# Shaping a nanobody against a group II intron maturase domain

The target was a bacterial protein containing a group II intron maturase-specific domain, and the sequence used may be only one domain of it. The site was largely helical, mixing hydrophobic side chains with polar and basic ones.

Target sequence: MSNKATKSICDTMRQWKLHRRTDKSLDELAQRINPVVRGWINYYGHFHKSALYRTFQHLNNILARWASRKYKRLRGHKRRAFLWLQCIAHRQRRLFAHWQLSQAKAGQ

Starting nanobody: DVQLVESGGGLVQPGGSLRLSCAASGRTISTYTMGWFRQAPGKAREFVVAIDGDGITLDAVSLEGRFTISRDNAKNTVYLQINSLRPEDTAVYYCASSTLSWLFLGDDDELYDYWGQGTLVTVSS

In silico complex, binder last:
């Protein structure tokens, strides 16, 4: 995956400004971005998986920032926000398209 | 609590190879993300490589694939294989663990929970 493609993905995620959408539920954020994220997985996922994983780590950072702004118990607690998201990803692996990247290792 | 003990450090020649071990006790680490970091004198600690409970690995791109992590769950141990050693690889190498998968954790040392005391690798000129 080229540096230009990585920049384009990151710029698109930045333009979403998800961290400001604390009026939305996590489900609503997923519905908004999943079509685009699925497109990235389909286009890049066969031959560029590790580079795509790095961009999806960034997307999870954005979601953790959103969670920290929305929920007082998570504010200022980076680790708690990530643990909260990981707990949801474990229960609802299909909620966000990028959370399904580790499904092949879950004893399918 | 998880206790981590690194071993296998020492003095090596440039171009040589070395295998470091990180033995864990207190808890089974099979589902943990395990990582290796290093810190040269006077420099910030830097990420080297990690492996999560699903076997997905991430390495620092700048290290050119010379560092390979592996896991032996039966021995509750992770290893770092270092090949083509260079003088700039001289550092204290640390083992670290987290319950976060690398998809959430990455190379962010702030999110690793338990750390070993380190093992020194010196590459002679």

Numbering runs sequentially along each chain, without an antibody scheme. All structures and binding changes were computed, and none was confirmed by measurement.

The nanobody's third binding loop, CDR3, supplied most of the starting interface. Its Leu100 and Phe104 lay against the target around Phe82 and Gln86, while its acidic residues paired with target Lys78 and Arg79. CDR2 reached target Tyr53, Arg54 and Lys105. Each variant was built from and compared with the best design so far, called the parent sequence.

## 1. L103N

In this binder, L103N sharply reduced predicted binding. Binder Leu103 had rested against target Phe56, with a backbone hydrogen bond to target Asn60, but the variant could not be placed reliably. A polar amide probably made a poor substitute for a hydrophobic side chain here.

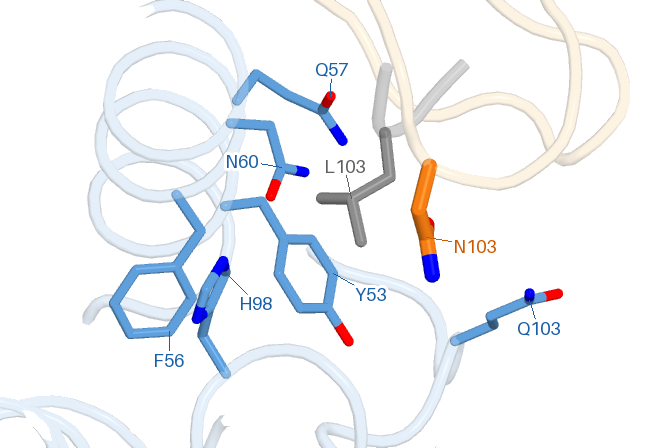
L103N, with the old side chain in gray, the new one in orange, and target residues including Phe56 and Asn60 in blue. Dashes in these pictures mark polar contacts in a single prediction; the text counts only contacts that most of the models share.

## 2. L103M

Predicted affinity with L103M was essentially unaltered, and the swap was not kept. Methionine preserved the backbone bond to target Asn60 and touched target Ser102 instead of Phe56, while binder Glu110 lost its salt bridge to target Lys78. The position apparently tolerated another long hydrophobic residue.

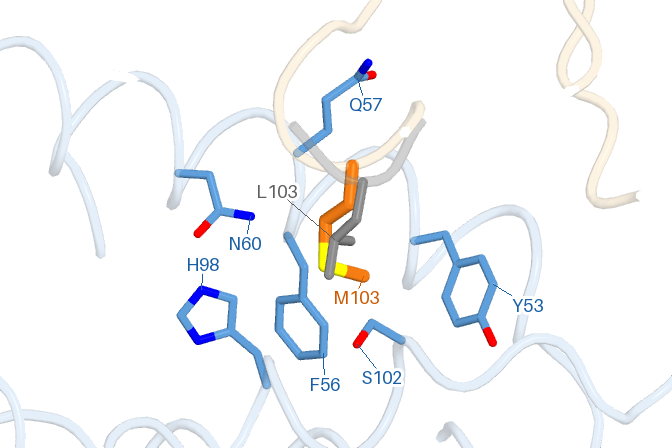
L103M beside target Phe56, Asn60 and Ser102.

## 3. L58T, L100G and W102Y

For L58T, L100G and W102Y, the computed verdict was a large loss. Binder Leu58 had contacted target Arg54, Leu100 had covered target Phe82, Leu83 and Gln86, and Trp102 had met target Tyr53 and Gln57. No dependable pose emerged. All three swaps removed nonpolar surface, and none could be blamed alone.

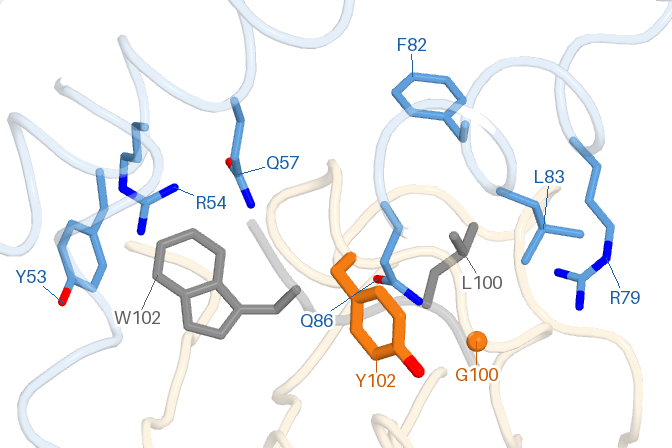
W102Y and L100G laid onto the earlier design's pose, near target Tyr53, Gln57, Phe82 and Leu83.

## 4. L58F

With L58F, predicted binding improved relative to the parent sequence, and the swap was carried forward. Leucine had leaned on target Arg54, whereas phenylalanine made no lasting target contact. Binder Asp54 gained a contact with target Gln103, but the contacts did not clearly explain the improvement.

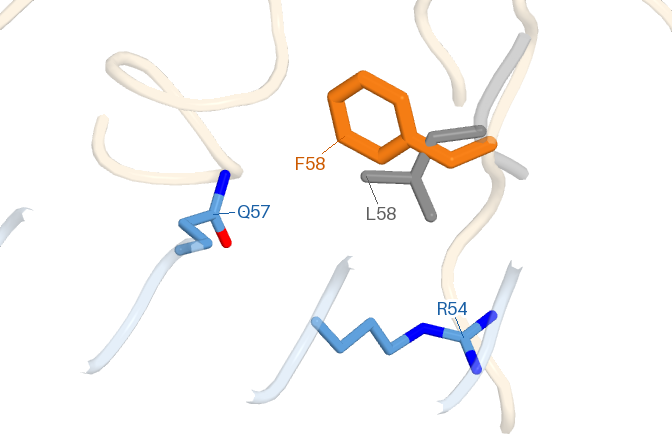
L58F with target Arg54 and Gln57.

## 5. W102D, F104Y and D108E

When W102D, F104Y and D108E entered the parent sequence, modelled binding weakened greatly. Binder Trp102 had lain against target Tyr53 and Arg54, Phe104 had occupied a largely hydrophobic patch, and Asp108 had paired with target Lys78. With three changes and no trustworthy pose, the cause remained unresolved.

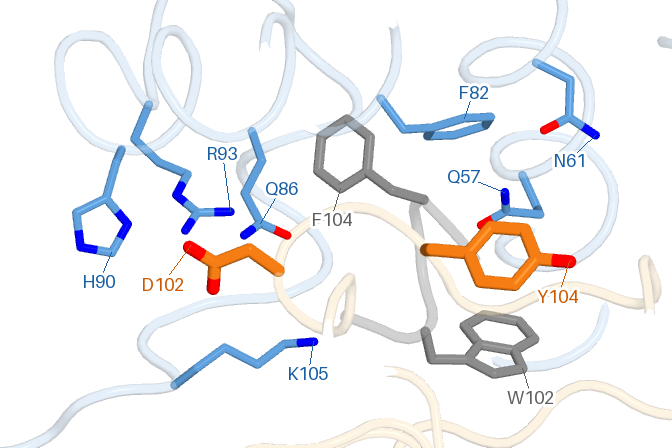
F104Y and W102D with target Gln57, Phe82, Gln86 and Arg93.

## 6. F104Y

On its own, F104Y strongly reduced predicted binding. Binder Phe104 had nestled among target Asn60, Phe82, Leu85, Gln86, Ala89 and Trp99, and the variant's placement was uncertain. Tyrosine adds only a hydroxyl, which may have been costly to fit or bury there. This swap could have sufficed for the previous loss.

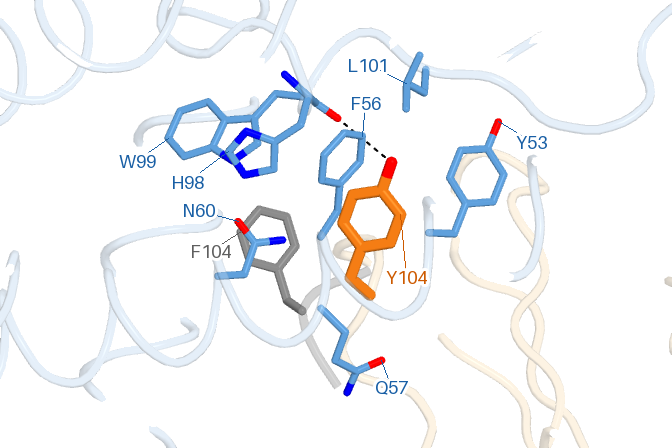
F104Y with target Phe56, Asn60 and Trp99.

## 7. S30H, L105F and L111Y

Expected affinity with S30H, L105F and L111Y was severely compromised. In the binder, Ser30 had made no stable contact, Leu105 had grazed target Gln57, and Leu111 had fitted against target Lys78, Arg79 and Phe82. Crowding by the larger rings was plausible, but there was no reliable structure to check.

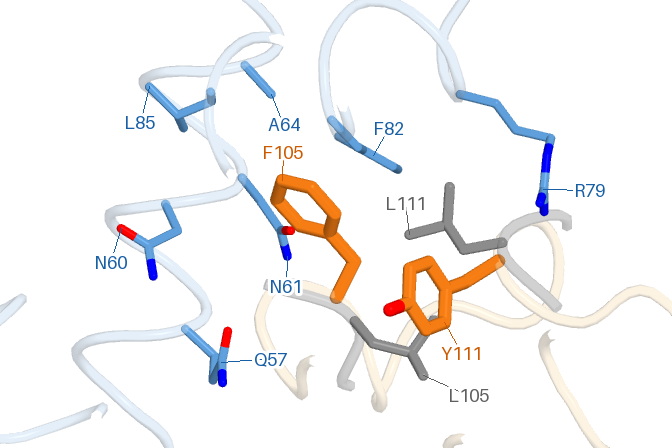
L111Y and L105F with target Gln57, Arg79 and Phe82.

## 8. T99A

The prediction for T99A was a large gain, and it joined L58F in the parent sequence. Alanine gave up threonine's hydrogen bond to target Arg79 but retained the backbone bond to target Gln86. Elsewhere, binder Val61 reached target Arg54, and binder Phe104 lost contact with target Phe82. The smaller residue may have let the loop settle better; evidently the lost hydrogen bond was dispensable.

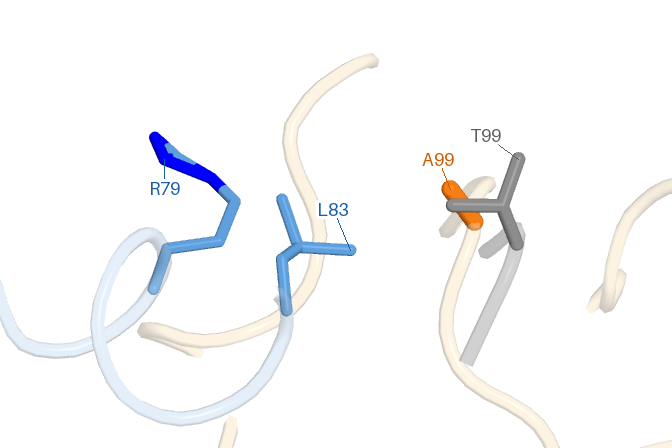
T99A beside target Arg79 and Leu83.

## 9. I56H

With I56H, computed binding was about unchanged, so isoleucine stayed. Histidine kept the contact with target Lys105, touched target Gln103 and hydrogen-bonded to the backbone of target Ser102. These additions may merely have repaid the cost of stripping water from a polar ring.

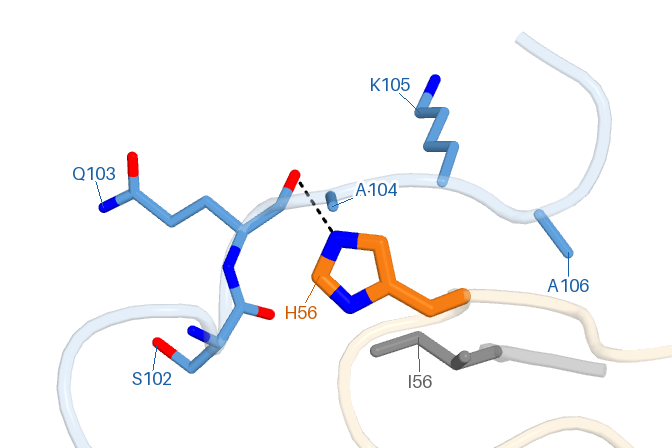
I56H beside target Ser102, Gln103 and Lys105.

## 10. I56K, A99R and L103A

Introducing I56K, A99R and L103A greatly weakened predicted binding. Binder Ile56 had touched target Lys105, Ala99 had bonded to target Gln86, and Leu103 had rested on target Phe56 and Trp99. The variant found no convincing pose. Added positive charge near a basic surface and lost hydrophobic bulk were both possible causes.

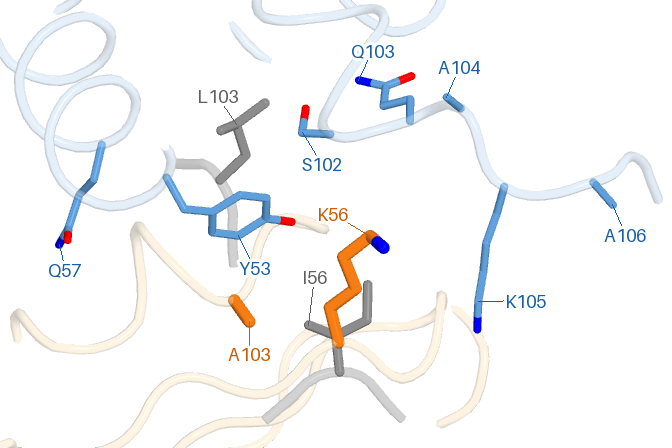
I56K and L103A with target Tyr53, Gln57 and Lys105.

## 11. L111F

In this binder, L111F cut modelled binding sharply. Phenylalanine met target Lys78, Arg79 and Phe82, just as leucine had. Binder Asp113 gained a salt bridge to target Arg79, while binder Glu110 lost one to target Lys78. Such similar contacts left the large loss unexplained, although a flat ring may have fitted less well.

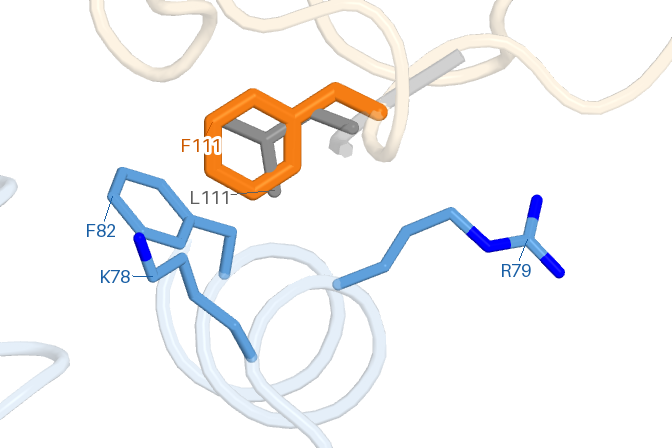
L111F beside target Lys78, Arg79 and Phe82.

## 12. S101T, L103M and F104V

Predicted affinity with S101T, L103M and F104V improved, and all three were carried forward. The pose shifted. Binder Thr101 kept serine's hydrogen bonds to target Gln86, pressed against that residue and added a bond to the backbone of target Lys105.

Binder Met103 left target Phe56 and lay among target Asn60, Leu85, Gln86 and Trp99, much of the patch that binder Phe104 had held. The new Val104 touched target Phe82 and made a backbone bond to target Gln57. Binder Tyr32 and Asp52 also gained contacts with target Gly107 and Tyr53, respectively, while binder Trp102 left that tyrosine. L103M had been neutral in an earlier parent, so the swaps may have cooperated, but none could take sole credit.

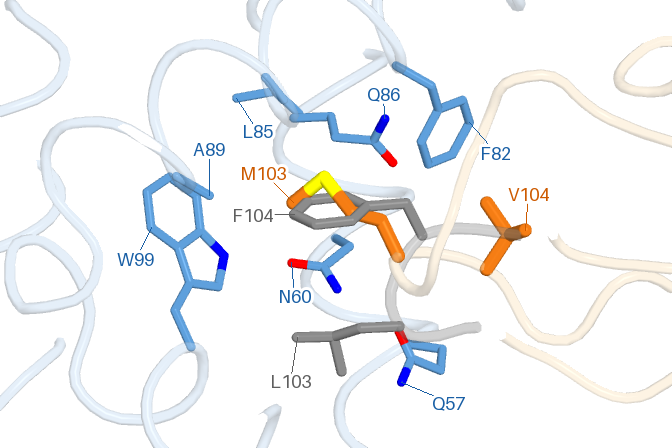
L103M and F104V with target Asn60, Phe82, Leu85 and Trp99.

## 13. Y32F, F58Y and L111I

For Y32F, F58Y and L111I, the computed verdict was a heavy loss. Binder Phe32 lost tyrosine's contact with target Gly107 and its hydrogen bond to the target's Gln108 backbone. Binder position 58 stayed marginal, while Ile111 only brushed target Arg79, giving up target Lys78 and Phe82. Several CDR3 contacts with target Gln86 also vanished. The swaps' separate effects were unknown.

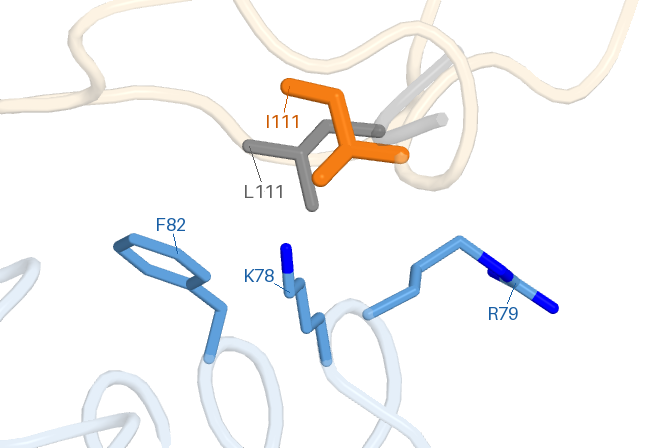
L111I with target Lys78, Arg79 and Phe82.

## 14. I56V

With I56V, predicted binding fell far below that of the parent sequence. In the shifted pose, binder Ile56 had spanned target Tyr53 and Arg54; valine reached only the tyrosine. Binder Phe58 picked up target Arg54, but binder Tyr32 lost its hold on target Gly107 and Gln108. Removing one carbon seemed to disturb the wider interface.

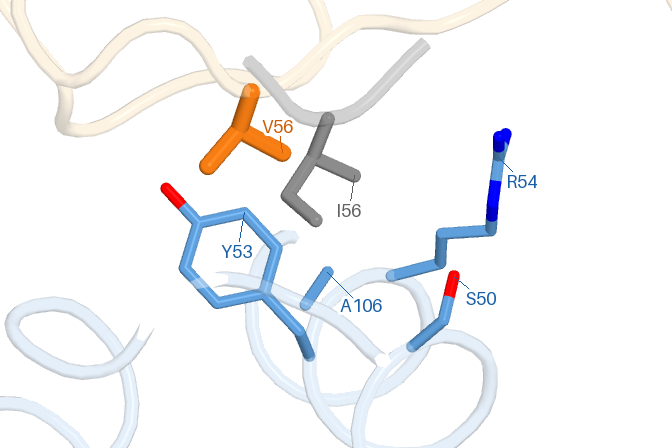
I56V beside target Tyr53 and Arg54.

## 15. M103L

When M103L was introduced, modelled binding weakened greatly. Methionine had been seated among target Asn60, Leu85, Gln86 and Trp99, whereas leucine merely skimmed target Tyr53, Arg54 and Gln57. The two residues had been interchangeable in variant 2, so the preference depended on context. The rearranged loop probably needed methionine's flexible, unbranched chain.

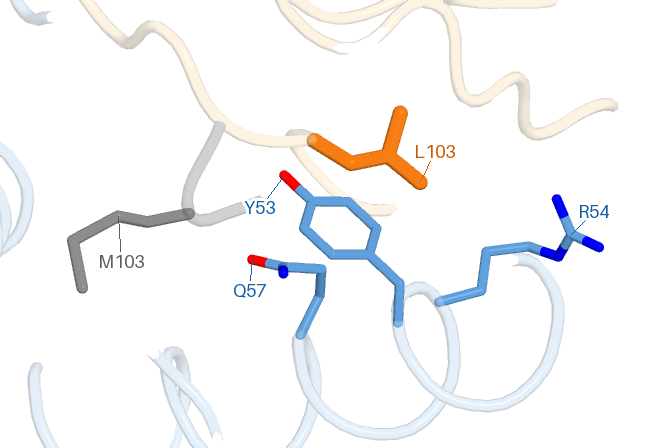
M103L, with the old binder laid onto the new pose, near target Tyr53, Arg54 and Gln57.

## 16. T101L, W102N and E110Y

Together, T101L, W102N and E110Y steeply reduced expected binding. Binder Thr101 had bonded to target Gln86 and Lys105, Trp102 had covered target Ala89, Trp99, Ser102 and Ala104, and Glu110 had adjoined target Lys78 and Arg79. No credible pose remained. Losing the hydroxyl, the large ring or the negative charge could each have mattered.

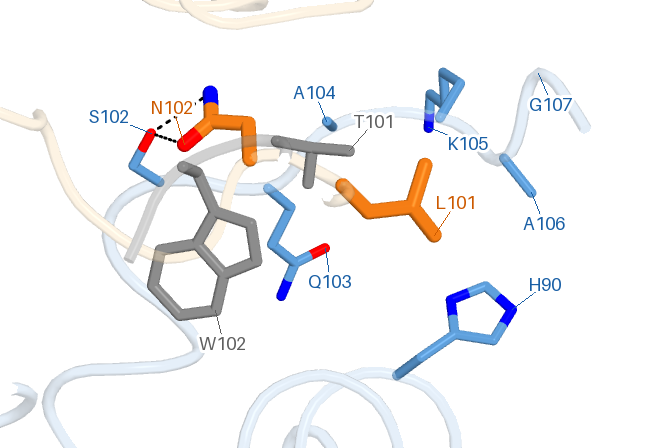
W102N and T101L with target Ser102, Ala104 and Lys105.

## 17. D52K, L100F and Y112V

Computed affinity with D52K, L100F and Y112V was badly compromised. Binder Asp52 had hydrogen-bonded to target Tyr53, Leu100 had lain on target Phe82, Leu83 and Gln86, and Tyr112 had scarcely reached target Arg79. Charge reversal or crowding may have been responsible, but the variant could not be positioned with confidence.

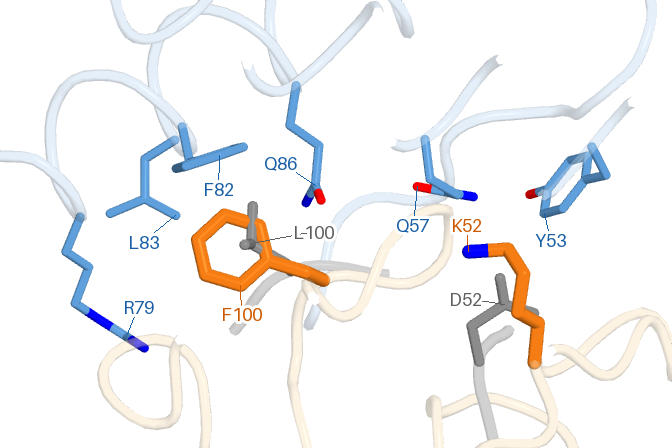
L100F and D52K with target Tyr53, Phe82, Leu83 and Gln86.

## What the predictions favored

The best design came from variant 12 and carried L58F, T99A, S101T, L103M and F104V. It had a confidently modelled interface and was predicted to bind far better than the starting nanobody.

Final nanobody: DVQLVESGGGLVQPGGSLRLSCAASGRTISTYTMGWFRQAPGKAREFVVAIDGDGITFDAVSLEGRFTISRDNAKNTVYLQINSLRPEDTAVYYCASSALTWMVLGDDDELYDYWGQGTLVTVSS

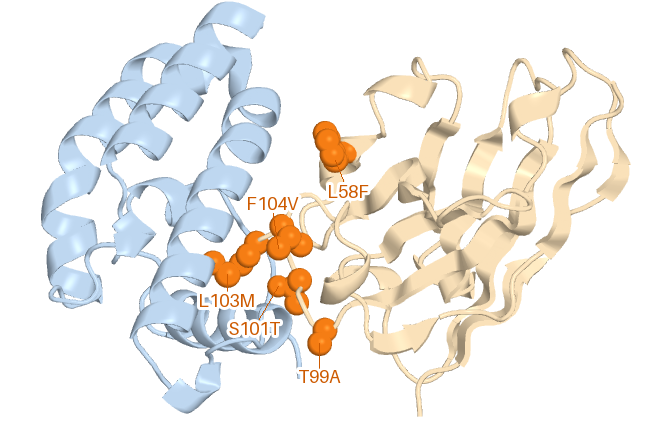
The whole final complex, with the target in pale blue, the binder in pale orange and side chains that differ from the start as orange spheres.

The predictions favored a CDR3 that combined well-fitted hydrophobic side chains with backbone hydrogen bonds to target Gln57, Asn60 and Gln86. Binder Leu100, Trp102, Met103 and Val104 covered the surface around target Phe82, Leu85 and Trp99, supported by a small Ala99 and a hydrogen-bonding Thr101 in the same loop. Beside target Lys78 and Arg79, the preferred binder kept Leu111 with acidic Asp108 and Glu110. Outside CDR3, it used Ile56 and Asp52 against target Tyr53, Tyr32 against the end of the target chain, and phenylalanine at position 58.

Single swaps argued against asparagine at binder position 103, tyrosine at 104 and phenylalanine at 111 in the earlier pose, and against valine at 56 or leucine at 103 after the shift. Support for binder positions 32, 52, 100 to 102, 108 and 110 was less direct, resting on contacts and combined swaps. Overall, the predictions favored keeping the central contacts hydrophobic, matching side-chain shape closely, and reassessing each preference whenever the pose moved.